The target was a Rieske domain-containing protein from Pteriomorphia.

Target sequence: MAEPRDVPKPEVEEENKWRYVGEVKELNKKKCHHVHAKSGKKYDVALFCDEGKFYAISAWCSHMGGPLYHGQIEDYNGRCHVMCPWHAYMFDLKTGTNDLGLQQDIYEIKFEKGQLYIQHDSELSLGSYVITCPVK

Starting minibinder sequence: SKARYLRVLQQALNFLDFIDRKNAGKGGDYPTAGDARDIRDYLLAARRAADSAERAVYYLRQAARIAKRYAPDMDVRQLIILFKYLMRIVSQ

All structures and binding outcomes here were predicted by computation, and none was measured in an experiment.

## Step 1: Val8 to Arg

With binder Val8 changed to Arg, predicted binding deteriorated sharply from that of the starting design. In helix 1, valine had rested against target Met83. Arginine kept that contact and reached target Gln72 and Glu74, forming a hydrogen bond and a salt bridge, respectively. However, binder Arg7 lost its hold on those same two residues, and binder Arg4 lost a hydrogen bond to the backbone of target Ile73. The long, charged side chain probably crowded a spot better suited to a small, nonpolar one. Val8 stayed.

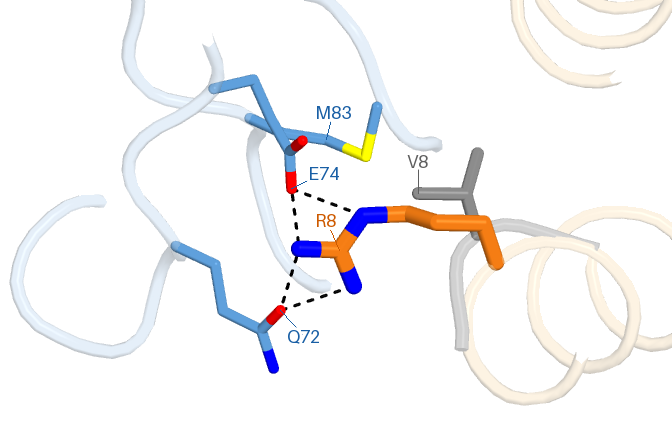
Val8 to Arg beside target Gln72, Glu74 and Met83, with the old side chain in gray, the new one in orange and the target residues in blue. In every panel, a dashed line is a polar contact in that particular model; the text counts only contacts that most of the models share.

## Step 2: Phe18 to Val

The Phe18 to Val variant had lower predicted affinity than the starting design. From helix 1, the phenylalanine ring had lain against target loop residues Met64 and His87. Valine touched only His87, and the bond from binder Arg4 to the backbone of target Ile73 also disappeared. A short, branched side chain seemed unable to cover the surface that the ring had spanned, and the edit was dropped.

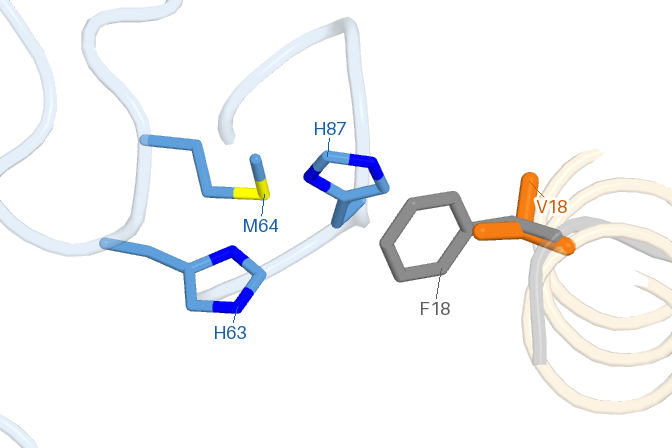
Phe18 to Val, shown with target His63, Met64 and His87.

## Step 3: Phe15 to Ala

Set against the starting design, the Phe15 to Ala variant showed superior predicted binding. This helix 1 phenylalanine had contacted target His87 and Tyr89, whereas alanine only grazed His87. Meanwhile, binder Phe18 picked up a contact with target His63. Removing one ring may have let the other settle more closely against the target's loops. This variant became the best design so far.

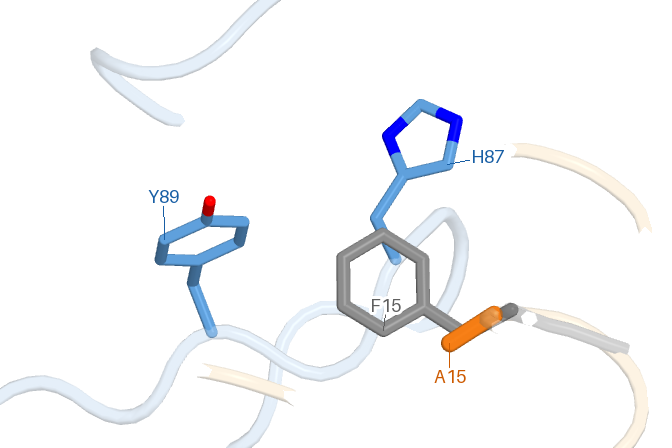
Phe15 to Ala, shown with target His87 and Tyr89.

## Step 4: Arg4 to His

Against the target, the Arg4 to His form was predicted to perform on a par with the best design so far. Near the start of helix 1, arginine had formed a salt bridge with target Glu74. Histidine lay against the same glutamate and hydrogen-bonded to it, which apparently served as well. Arg4 was retained.

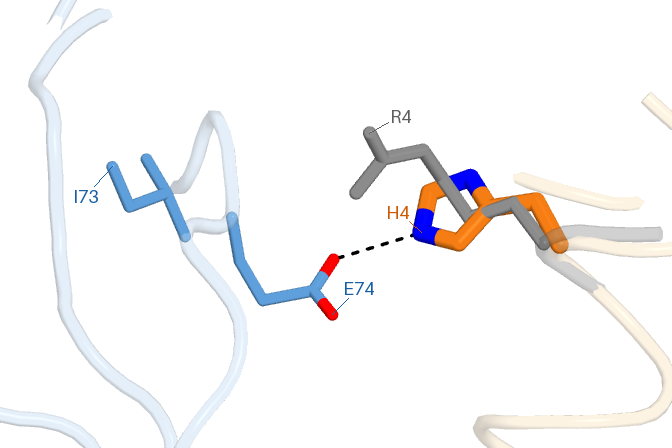
Arg4 to His, shown with target Ile73 and Glu74.

## Step 5: Tyr85 to Phe

The Tyr85 to Phe variant was expected to keep the affinity of the best design so far. In helix 4, tyrosine had nestled against target strand residues Glu74, Tyr76, Met83 and Met90, with a hydrogen bond to Glu74. Phenylalanine lost that bond but kept all the packing, while binder Arg4 gained a bond to the backbone of target Asp75. The ring therefore seemed more important than its hydroxyl. The edit was not carried forward.

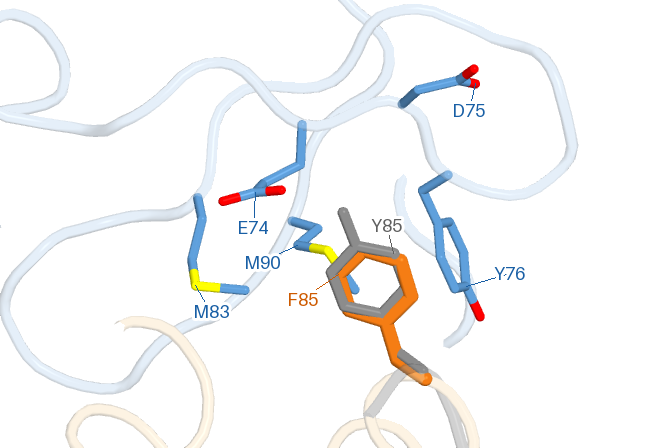
Tyr85 to Phe among target Glu74, Asp75, Tyr76, Met83 and Met90.

## Step 6: Arg88 to Val

No effect on affinity was predicted for Arg88 to Val, relative to the best design so far. This helix 4 arginine had only brushed target Asn77, and valine made no lasting contact with the target. The position probably lay too far toward the rim to matter much. Arg88 remained.

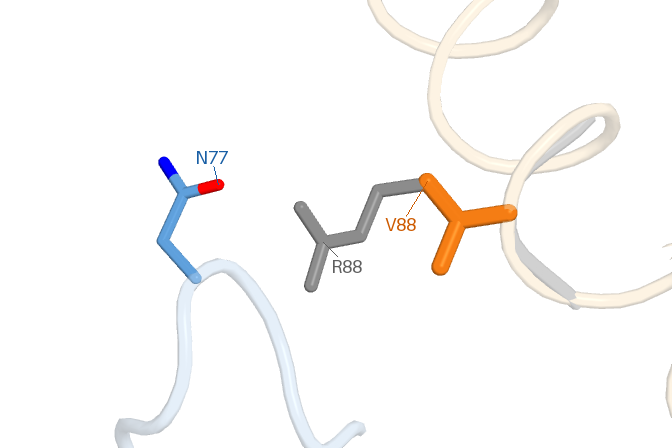
Arg88 to Val near target Asn77.

## Step 7: Gln78 to Leu

With Gln78 changed to Leu, predicted binding held steady against the best design so far. From helix 4, glutamine had hydrogen-bonded to the backbone of target Ala88 and leaned on target Tyr89. Leucine could not make that bond but packed against target Ala88, Tyr89 and Leu100, while binder Tyr85 lost contact with target Met90. The added nonpolar contact may have roughly offset the losses. The edit was set aside.

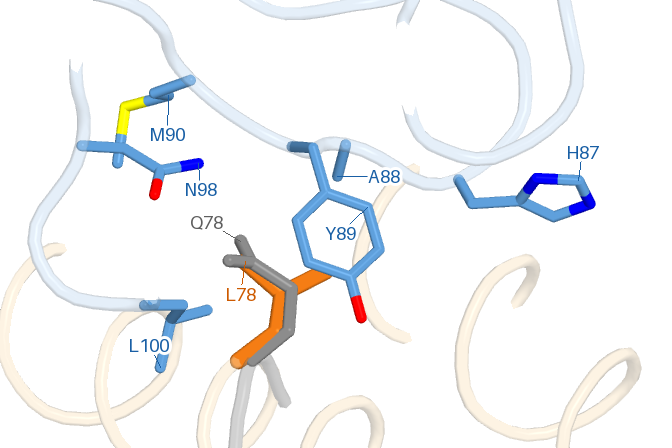
Gln78 to Leu, shown with target His87, Ala88, Tyr89, Met90 and Leu100.

## Step 8: Gln78 to Asn

The Gln78 to Asn variant had higher predicted affinity than the best design so far. Asparagine kept glutamine's contact with target Tyr89 and its bond to the backbone of target Ala88. It added a hydrogen bond to the backbone of target His87 and a contact with target Leu100. Being one carbon shorter, it seemed to place its amide better against the backbone, combining polar bonds with the kind of packing leucine had offered. The design with Ala15 and Asn78 became the best design so far.

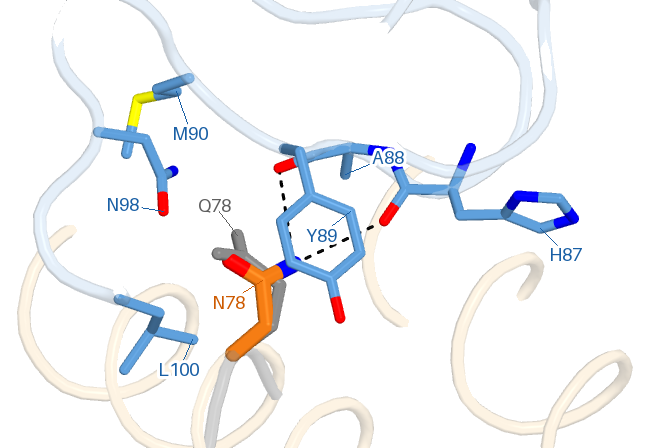
Gln78 to Asn, shown with target His87, Ala88, Tyr89, Met90 and Leu100.

## Step 9: Gln11 to Leu

In predicted binding, the Gln11 to Leu variant was indistinguishable from the best design so far. Glutamine, in helix 1, had touched target Met83 and hydrogen-bonded to the backbone of target Cys84. Leucine traded the bond for a broader nonpolar contact with target Met83, Pro85 and Ala88. Binder Ala15 also settled against target His87, but binder Arg7 left target Gln72 and binder Asn78 lost its bond to target Ala88. These shifts appeared to cancel, and Gln11 was kept.

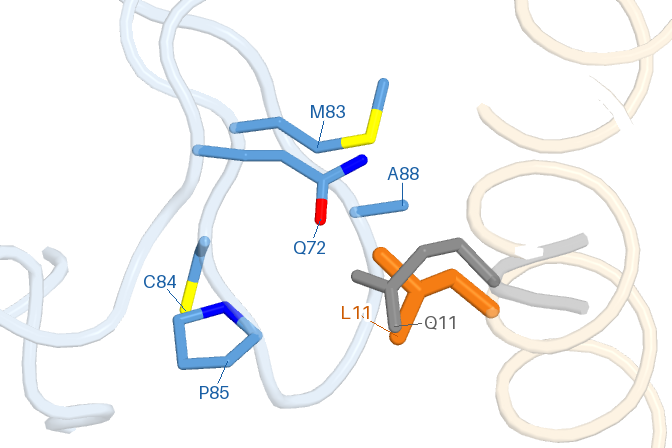
Gln11 to Leu, shown with target Gln72, Met83, Cys84, Pro85 and Ala88.

## Step 10: Phe18 to Tyr

The Phe18 to Tyr form was predicted to bind about as well as the best design so far. Both rings lay against target His63, Met64 and His87. The added hydroxyl made no new bond to the target, suggesting that the shared aromatic ring did the work. Phe18 stayed.

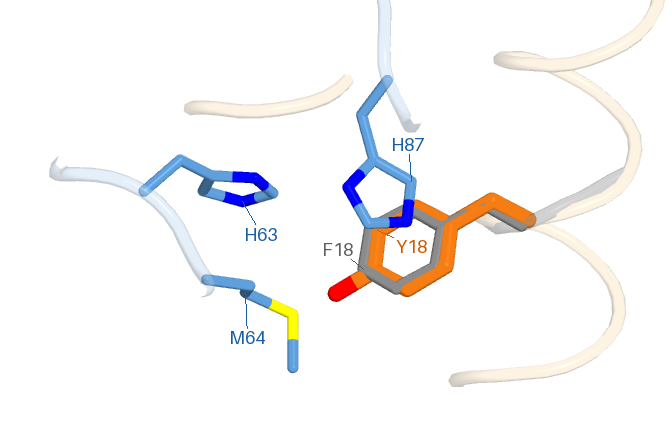
Phe18 to Tyr against target His63, Met64 and His87.

## Step 11: Arg7 to Val

The Arg7 to Val variant was expected to match the affinity of the best design so far. This helix 1 arginine had rested on target Gln72 and formed a salt bridge with target Glu74. Valine kept only a faint contact with Gln72. The bridge may have been dispensable because binder Arg4 also paired with that glutamate. The edit was not adopted.

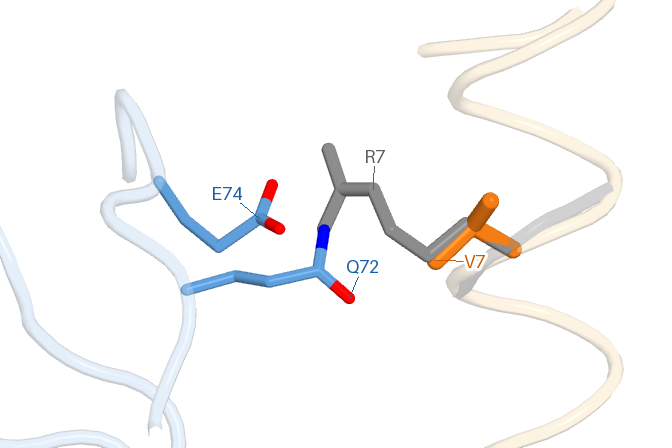
Arg7 to Val, shown with target Gln72 and Glu74.

## Step 12: Arg7 to Ser

The predicted effect of Arg7 to Ser on affinity was negligible, compared with the best design so far. Serine gave up the salt bridge to target Glu74 and hydrogen-bonded to target Gln72 instead of packing on it. Since valine had done as well without such a bond, the new one probably added little. Arg7 was retained.

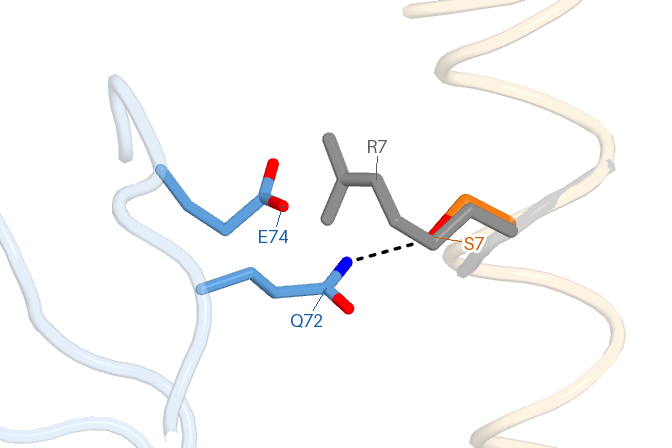
Arg7 to Ser, shown with target Gln72 and Glu74.

## Step 13: Arg77 to Lys

With Arg77 changed to Lys, predicted binding stayed level with the best design so far. Both side chains reached from helix 4 to lie against target loop residue Leu100. The contact likely relied on the hydrocarbon stem they share rather than on a particular charged tip. Arg77 remained.

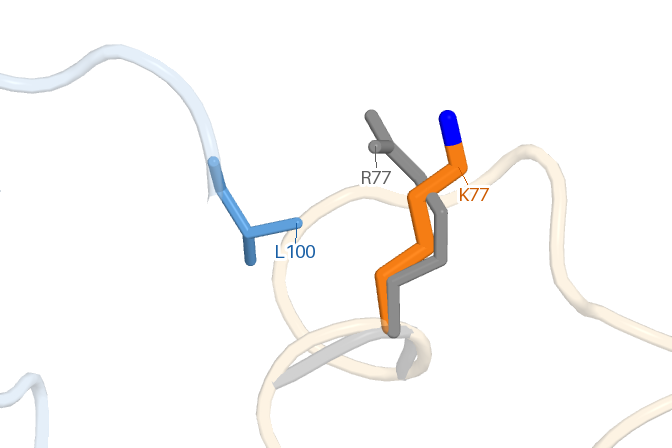
Arg77 to Lys beside target Leu100.

## Step 14: Met74 to Asp

The Met74 to Asp variant had about the same predicted affinity as the best design so far. Methionine, in helix 4, had packed against target Tyr89, Leu100 and Leu102, whereas aspartate only skimmed the first two. Losing nonpolar packing to a short, charged residue would ordinarily carry a cost, and the contacts did not explain its absence. Met74 was kept.

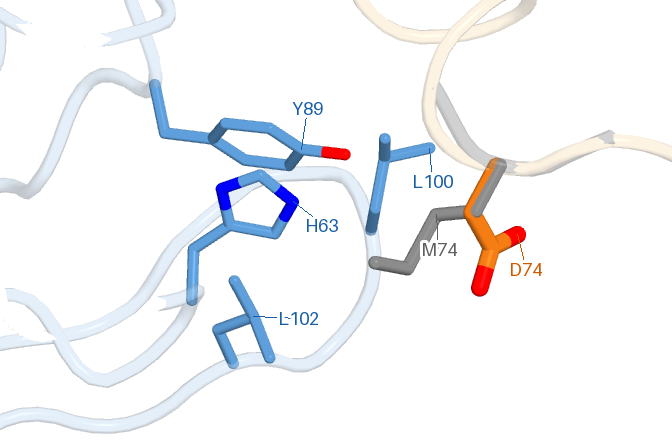
Met74 to Asp, shown with target His63, Tyr89, Leu100 and Leu102.

## Step 15: Phe18 to Met

Set against the best design so far, the Phe18 to Met variant showed inferior predicted binding. Methionine kept the contact with target His87 and found target Trp86, but lost target His63 and Met64. Binder Ala15 also came to rest on target His87. Together with the valine and tyrosine results, this suggested that the site favored a flat aromatic ring over nonpolar character alone. The edit was dropped.

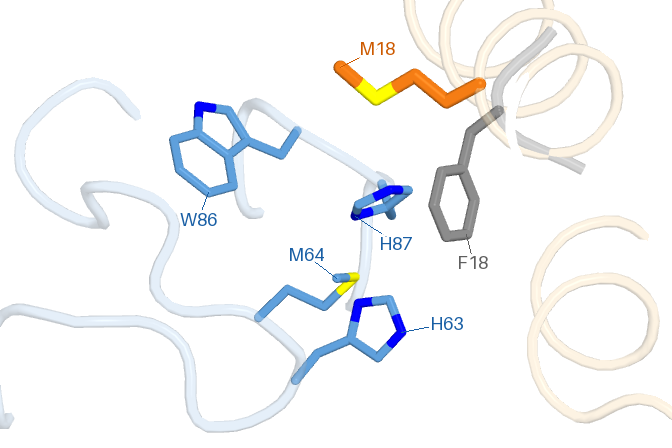
Phe18 to Met, shown with target His63, Met64, Trp86 and His87.

## Step 16: Arg7 to Pro

The Arg7 to Pro form was predicted to perform on a par with the best design so far. Proline lost the salt bridge to target Glu74 and scarcely reached target Gln72, which gained a hydrogen bond from binder Gln11. Although proline often disrupts helices, it was tolerated here like valine and serine, again suggesting that this side chain contributed little. Arg7 stayed.

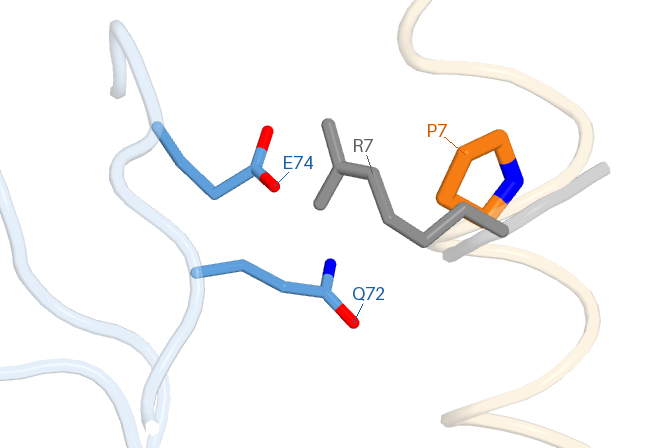
Arg7 to Pro, shown with target Gln72 and Glu74.

## The final design

The best design overall carried Phe15 to Ala and Gln78 to Asn. It was predicted to bind far better than the starting design, and its interface was modelled with confidence.

Final sequence: SKARYLRVLQQALNALDFIDRKNAGKGGDYPTAGDARDIRDYLLAARRAADSAERAVYYLRQAARIAKRYAPDMDVRNLIILFKYLMRIVSQ

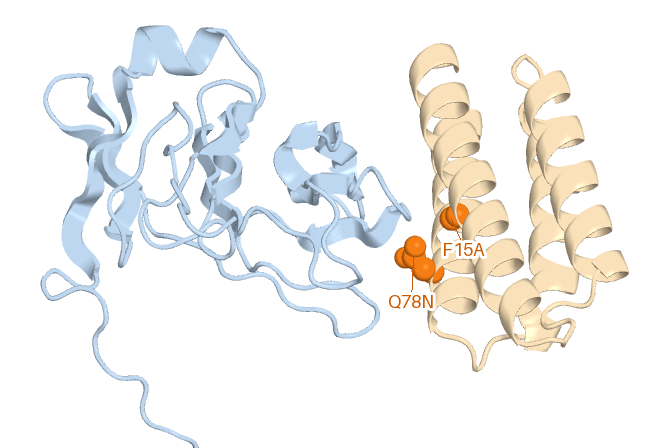
The whole final complex, with the target in pale blue, the binder in pale orange and the side chains that differ from the start as orange spheres.

## What the target wanted from a binder

In helix 1, the predictions favored an aromatic ring, Phe or Tyr, at position 18 against target His63, Met64 and His87, with small Ala preferred to Phe at nearby position 15. In helix 4, they favored Asn at position 78, whose short amide bonded to the backbone of target His87 and Ala88. Either Tyr or Phe served at position 85, over target Glu74, Tyr76, Met83 and Met90.

Binder Asp75 hydrogen-bonded to target His63 and Tyr89, binder Ile81 packed against target Tyr76 and Leu100, and binder Leu82 covered target Ala88. These three were never edited, so their importance remained untested. Binder positions 4, 7, 11, 74, 77 and 88 tolerated the replacements tried one at a time.

The predictions disfavored Val or Met at binder position 18 and, most strongly, Arg in place of Val8, even though that arginine made a salt bridge of its own.